# Shaping a minibinder against the bacterial protein EYO95_13185

The target was the bacterial UPF0225 protein EYO95_13185, or possibly one domain of it, and the binder was a helical miniprotein of 89 residues.

Target sequence: MNNDLCPCLSQLSYSECCEPLHKKQQGAENAEQLMRSRYSAFYLAEVDYLIATLHPSKRRSDERELLQSTINNTQWLGLNVLDHQQKNELAEVEFVAFYQDNPVGQLHERSRFTCESGEWFYHDGILLPAIKLGRNDPCFCGSGKKLKRCHG

Starting binder sequence: NEEEEIEEMLKELREEAKEMPEELREELEDIIEELEKLKKTEDPEEAEEIIKSLKKKIGKFAKYYFSAMRDAVHLLFMIFNKLKKLKQQ

Modelled complex:
């Protein structure tokens, strides 16, 4: 598992990408890295990491149960990061997370992140409509195949 | 006063639904209608069938806890758990 490509679609191995963050050996350097590491955490069921990187003001008493339910009921297929903007201690990342459904489901969000005392946290976001996918675009799963020959 | 609390949470959930993209809103509104049916039903066998249906639909909706819909998912679970407890007593 640690030798496999990171689920976040960075094209790095898990051990060189998100694993150090999940094991709390280092913090995210920016909001995009945090967002990718949280996607990987949902994929790999790293629940403690998800709670720790959620802004404290947004945590709920049943946070663990709700996160586990998401993990148990979702098969993530890939991730496209569309935009990353940072101004001082505030950042936004726009992405599409893909999940198994028929047809393939999309979660398109522009998320807000804050840096507090050198630590990045996920705060909230705005859901956006599904994006159009080109048949000749690389598949969102990172296989290297065109969408029409993979998940399209 | 559990029933009044549930009604207030359902009202809040309907307000959350208004801000959602259409497909998600329709999915959530379908679940809300089933929660209303569960709240009103007095037949234990009917309640159990509605609970089964809700478990499946709410489980599918839980994926949105990944994203900006965390408040709505939380409310949904709270309402369902409270209603389930009331109907199985």
């Amino acid at each position: 598992m640690n030798n496999d490509l990171c689920p976040c679609l960075s094209q790095l191995s898990y051990s060189e990408c998100c694993e150090p963050l999940h094991k709390k050996q280092q913090g995210a350097e920016n909001a995009e890295q945090l967002m990718r590491s949280r996607y990987s955490a949902f994929y790999l069921a790293e629940v403690d990491y998800l709670i720790a990187t959620l802004h404290p003001s947004k945590r709920r008493s049943d946070e663990r149960e709700l996160l586990q339910s998401t993990i148990n009921n979702t098969q993530w297929l890939g991730l496209n990061v569309l935009d990353h903007q940072q101004k001082n201690e505030l950042a936004e990342v726009e992405f599409v997370a893909f999940y198994q459904d028929n047809p393939v489901g999309q979660l398109h969000e522009r998320s807000r992140f804050t840096c507090e005392s050198g630590e990045w946290f996920y705060h909230d976001g705005i859901l956006l409509p599904a994006i159009k996918l080109g048949r000749n675009d690389p598949c969102f799963c990172g296989s290297g195949k065109k969408l029409k020959r993979c998940h399209g | 006063n559990e029933e009044e609390e549930i009604e207030e949470m359902l009202k809040e959930l309907r307000e959350e639904a208004k801000e959602m993209p259409e497909e998600l809103r329709e999915e959530l509104e379908d679940i809300i209608e089933e929660l209303e049916k569960l709240k009103k039903t007095e037949d234990p066998e009917e309640a159990e069938e509605i609970i089964k249906s809700l478990k499946k639909k709410i489980g599918k909706f839980a994926k949105y806890y990944f994203s900006a819909m965390r408040d709505a998912v939380h409310l949904l679970f709270m309402i369902f758990n409270k209603l389930k407890k009331l109907k199985q007593q």

The target's site combined a helical stretch around E63, L66 and T70, strands carrying Y99, L107 and Y122 through L127, and loops bearing R60 and W76. The binder met it mainly through its third and fourth helices. All structures were computed, and each outcome reflects a model's judgment of the predicted interface rather than a measurement. Every change below was to a binder residue.

## Step 1: K63->Y, Y65->G, F66->M

K63 lay against target T74 and Y99, Y65 against target E63, L66 and L67, and F66 among target aromatics including Y39, F42, W76 and F95. In the model, these changes probably impaired binding, so the starting design stayed. Y63 hydrogen-bonded to target Y99, but G65 kept little contact and M66 reached fewer partners. Losing two rings may have outweighed gaining one.

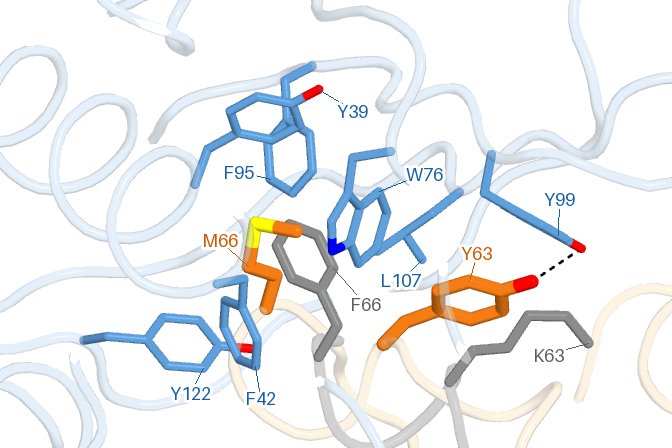
F66->M and K63->Y near target F42, W76 and Y99, with old side chains gray, new ones orange and target residues blue. Throughout, dashed lines are the polar contacts of just the one model drawn; the text goes by what most predictions agree on, which may be fewer bonds.

## Step 2: R70->N, D71->S, N81->A

R70 and D71 formed salt bridges with target E63 and R60, respectively, while N81 grazed target E65. For this variant, predicted affinity fell relative to the starting design, which was retained. The shorter, neutral N70 and S71 made neither bridge, a plausible cost in this pose.

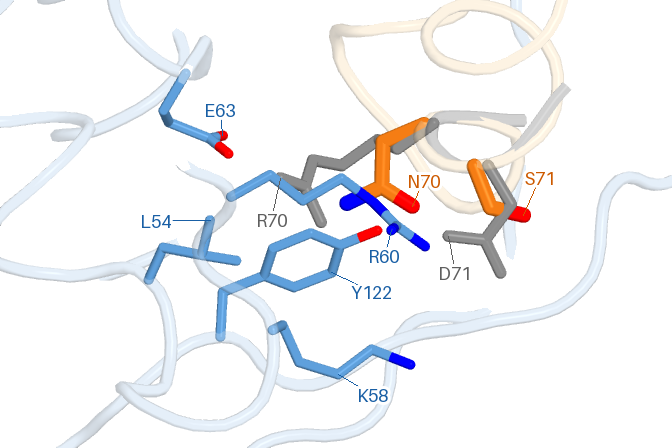
R70->N and D71->S near target K58, R60 and E63.

## Step 3: S67->K, F77->Y

S67 lightly touched target L107, E109, Y122 and L127, and F77 rested on target L66. In silico, the pair lowered affinity sharply and was discarded. The model could not place the binder reliably. Lysine may have been too long for position 67, though the added hydroxyl at 77 could also have contributed.

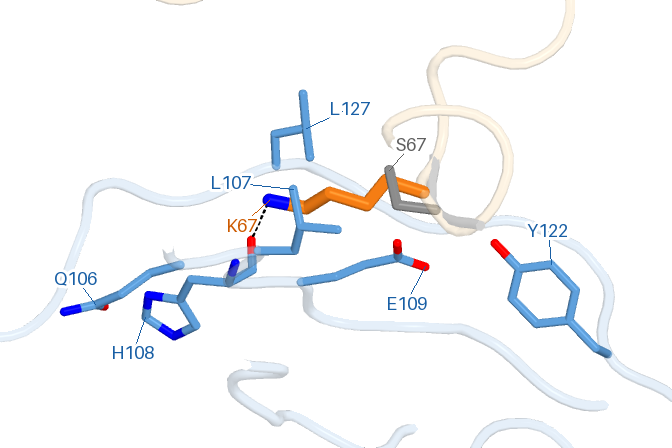
S67->K near target L107, E109 and Y122.

## Step 4: G59->V, K63->I, F66->G

G59 brushed target N73, K63 contacted target T74 and Y99, and F66 occupied the aromatic cluster. These changes were expected to weaken binding greatly and were dropped. No dependable pose emerged. Removing the phenylalanine ring was the likeliest cause, since glycine would leave that hydrophobic space empty.

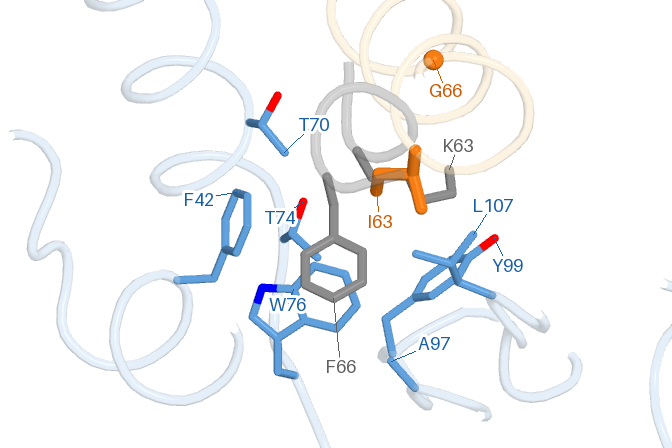
K63->I and F66->G near target F42, W76 and Y99.

## Step 5: G59->V, A62->I, Y64->L

G59 scarcely reached target N73, A62 met target S69 and T70, and Y64 leaned on target L107. Predicted affinity went up markedly, making this the best design so far. V59 now pressed against N73, and I62 covered both S69 and T70 while keeping its backbone hydrogen bond. L64 made only light contact. Larger nonpolar groups probably fitted the target helix more closely, although no change was tested alone.

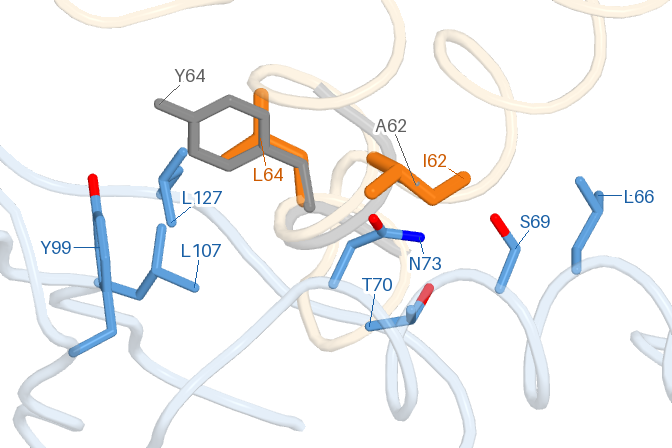
A62->I and Y64->L near target S69, T70 and L107.

## Step 6: L64->V, A68->H, D71->M

L64 grazed target L107 and L127, A68 nestled against target E109, G125 and I126, and D71 paired with target R60. By prediction, the trio probably impaired binding severely, and it was set aside. The binder's placement became uncertain. A rigid ring in alanine's snug position might explain this, as might the lost charge pair.

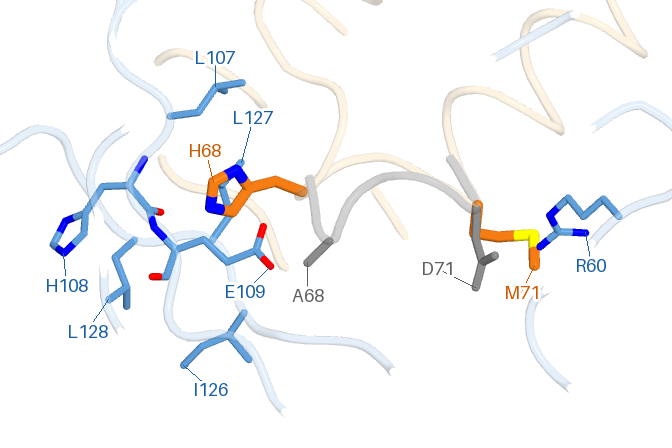
A68->H and D71->M, laid onto the earlier design's pose, near target R60, E109 and I126.

## Step 7: K63->I, A68->Q

K63 still lay on target T74 and Y99, and the backbone of A68 hydrogen-bonded to target E109 and Y122. Computed affinity stayed about level with the best design so far, which was kept. The binder shifted: I63 also reached target L107, and binder K60 formed a salt bridge with target D101. However, Q68 made only glancing contacts and binder P21 left the target, so gains and losses may have cancelled.

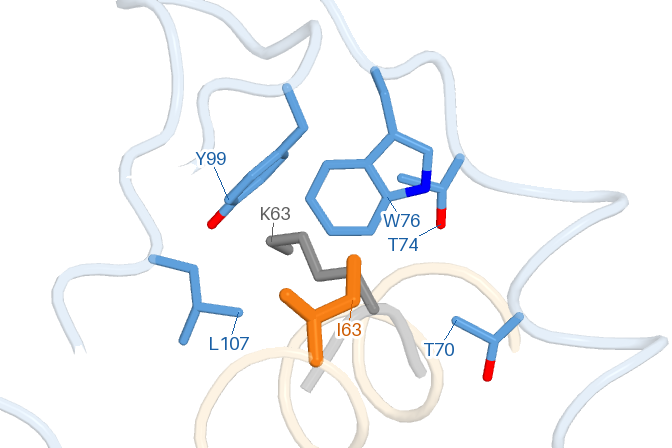
K63->I near target T74, Y99 and L107.

## Step 8: L24->V, I62->K, D71->E

L24 touched target L127, I62 covered target S69 and T70, and D71 paired with target R60. In silico, these changes left affinity essentially unaltered, and none was adopted. V24 and E71 preserved their predecessors' contacts, while K62 lost packing but hydrogen-bonded to S69 and T70 through its backbone. Position 62 apparently did not require a hydrophobic residue.

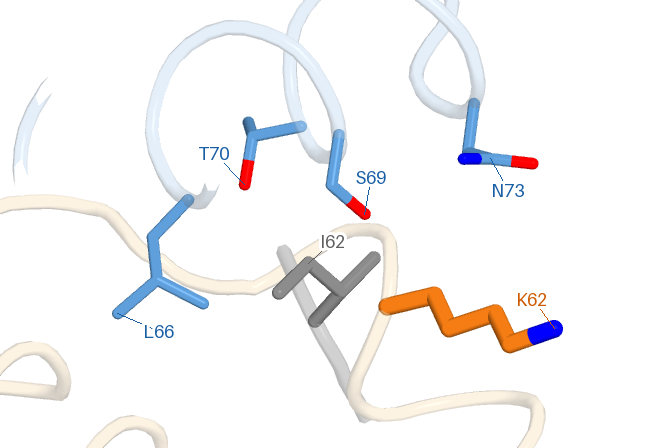
I62->K near target S69, T70 and N73.

## Step 9: I62->D, K63->L, F66->Y

I62 sat on the target helix, K63 beside target Y99, and F66 within the aromatic cluster. The combination was expected to weaken binding substantially and was rejected. Without a trustworthy pose, the cause remained open. Burying a tyrosine hydroxyl could be costly, as could placing aspartate near an acidic helix.

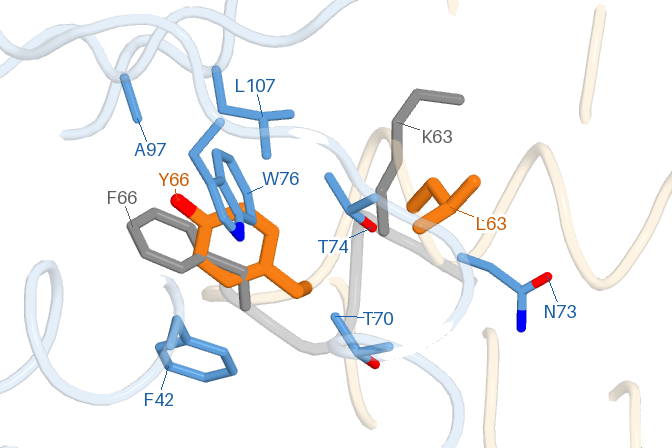
F66->Y and K63->L, laid onto the earlier design's pose, near target F42, T74 and W76.

## Step 10: K63->I, S67->G

K63 contacted target T74 and Y99, while S67 skimmed target E109, Y122 and L127. Predicted affinity moved up, and the variant became the best design so far. The binder shifted as in step 7, suggesting that their shared I63 drove the movement. Again I63 reached target L107 and binder K60 paired with target D101. This time G67 made a backbone-to-backbone hydrogen bond with target G125, probably because lacking a side chain let it approach the strand closely.

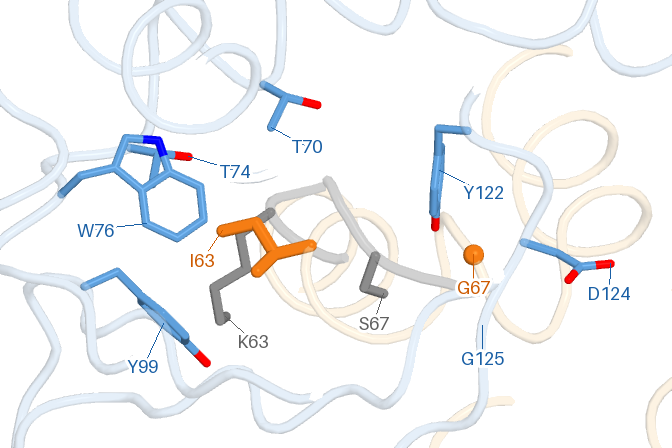
K63->I and S67->G near target Y99, Y122 and G125.

## Step 11: K60->R, L64->N, N81->M

K60 paired with target D101, L64 lay on target L107 and L127, and N81 brushed target E65. According to the model, the changes probably made no difference to binding, so the step 10 design stood. R60 of the binder kept the salt bridge, N64 still touched L127, and M81 found no lasting partner. Position 64 seemed tolerant of a polar group.

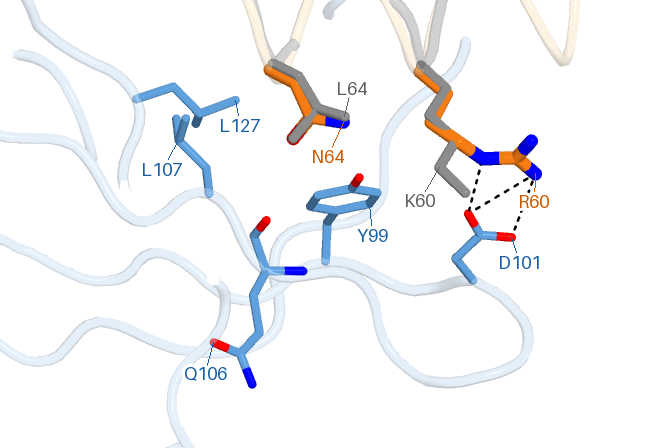
L64->N and K60->R near target D101, L107 and L127.

## Step 12: G67->S, N81->K

G67 was hydrogen-bonded to the backbone of target G125, and N81 hardly met target E65. For this variant, modelled affinity fell steeply, and both changes were discarded. Yet S67 hydrogen-bonded to target E109 and Y122, and K81 gained a salt bridge with E65. The backbone bond disappeared, along with packing of binder L64 on target L107 and binder F66 on Y122. Serine may have pushed the surfaces apart, although lysine's role was not isolated.

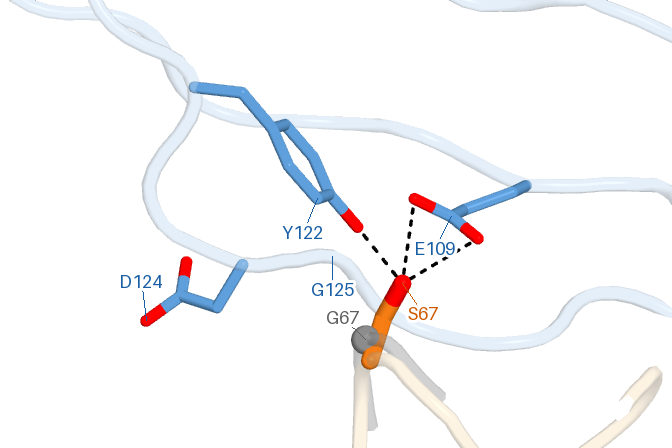
G67->S near target E109, Y122 and G125.

## Step 13: K55->L, Y65->F, G67->Q

K55 grazed target N73, Y65 rested on target L127 in the shifted pose, and G67 adjoined target G125. In silico, these changes lowered affinity drastically and were not kept. No credible pose was found. As in steps 3 and 12, a larger side chain at 67 was the suspect, though never the only change.

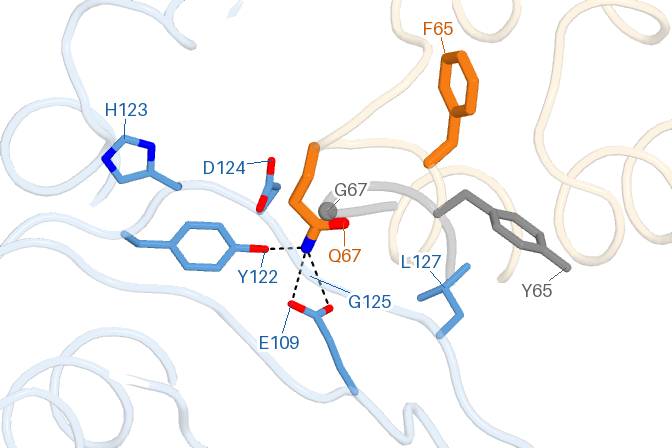
G67->Q and Y65->F near target Y122, G125 and L127.

## Step 14: K55->M, A68->Q, L83->A

K55 only brushed target N73, A68 now scarcely touched target G125 and L127, and L83 had no steady partner. The changes were expected to improve binding, giving a new best design so far. M55 settled against N73, while A83 stayed clear of the target. Q68 hydrogen-bonded to the backbones of G125 and L127 and lay against target I126. It had made no such bonds in step 7, so neighboring G67 may have brought it within reach, though M55 could share the credit.

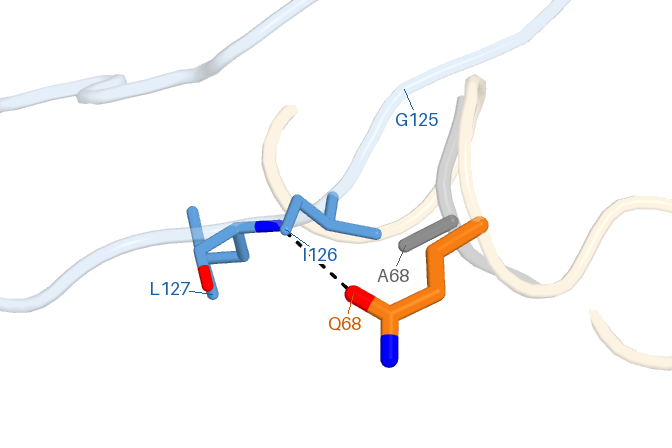
A68->Q near target G125, I126 and L127.

## Step 15: K60->R, N81->M, L86->M

K60 bridged to target D101, N81 grazed target E65, and L86 made no lasting contact. Predicted affinity came out flat, and the step 14 design remained. Binder R60 only skimmed target Y99 and D101, and neither methionine engaged firmly. The lost salt bridge apparently contributed little.

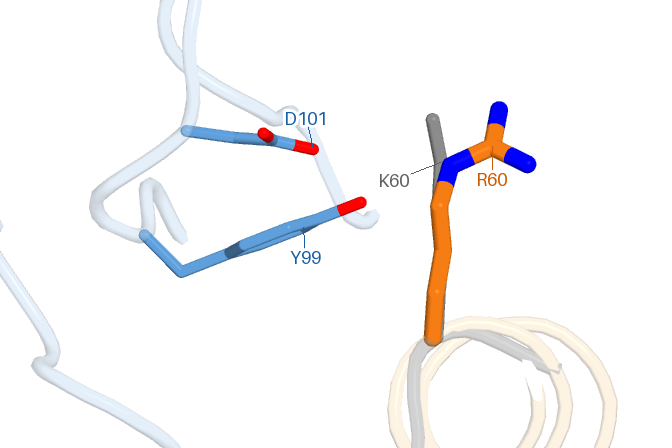
K60->R near target Y99 and D101.

## Step 16: R70->G, D71->S, N81->S

R70 bonded to target E63 and the backbone of target K58, D71 paired with target R60, and N81 brushed target E65. In the model, the changes probably made no difference to binding, and they were not adopted. None of the new residues held a steady contact. Unlike in step 2, losing both salt bridges was tolerated, perhaps because the remodelled third helix now carried more of the interface.

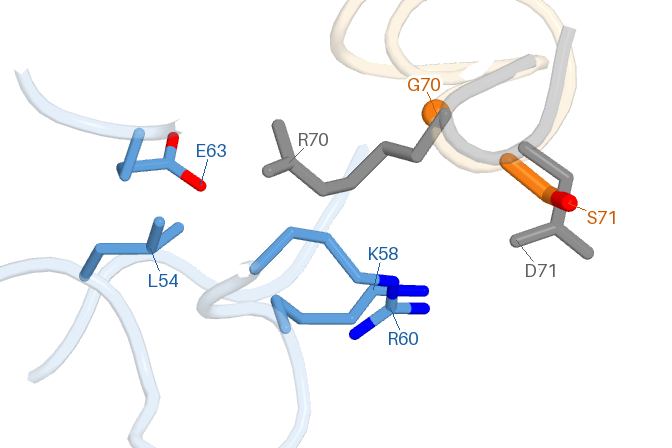
R70->G and D71->S near target K58, R60 and E63.

## What the target wanted

The best design overall came from step 14 and also carried the changes of steps 5 and 10. Its interface was confidently modelled, and its predicted binding far exceeded that of the start.

Final binder sequence: NEEEEIEEMLKELREEAKEMPEELREELEDIIEELEKLKKTEDPEEAEEIIKSLMKKIVKFIILYFGQMRDAVHLLFMIFNKAKKLKQQ

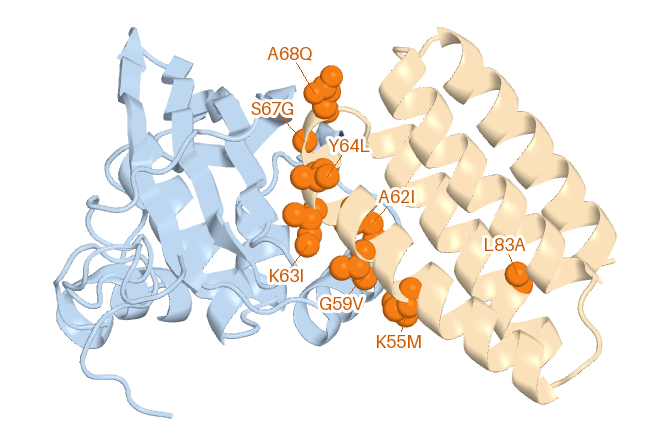
The whole final complex, with the target pale blue, the binder pale orange and side chains that differ from the start as orange spheres.

The predictions favored a largely nonpolar third helix on the binder, with M55 and V59 against target N73, I62 on target L66, and I63 among target W76, Y99 and L107. Binder F66 ended against target L66, L67 and Y122, and every variant replacing it fared worse. At the target strand around G125, the model preferred glycine at binder position 67 for close backbone bonding, followed by glutamine to reach the backbone of L127.

On the binder's fourth helix, H74 hydrogen-bonded to target D62 and E63, and F77 lay on target L66, though neither was tested alone. Salt bridges from binder positions 60, 70 and 71 appeared dispensable in the final pose, and positions 64 and 81 tolerated some variety. The predictions argued chiefly against replacing F66, adding a side chain at 67, or trading close backbone fit for extra polar side-chain contacts.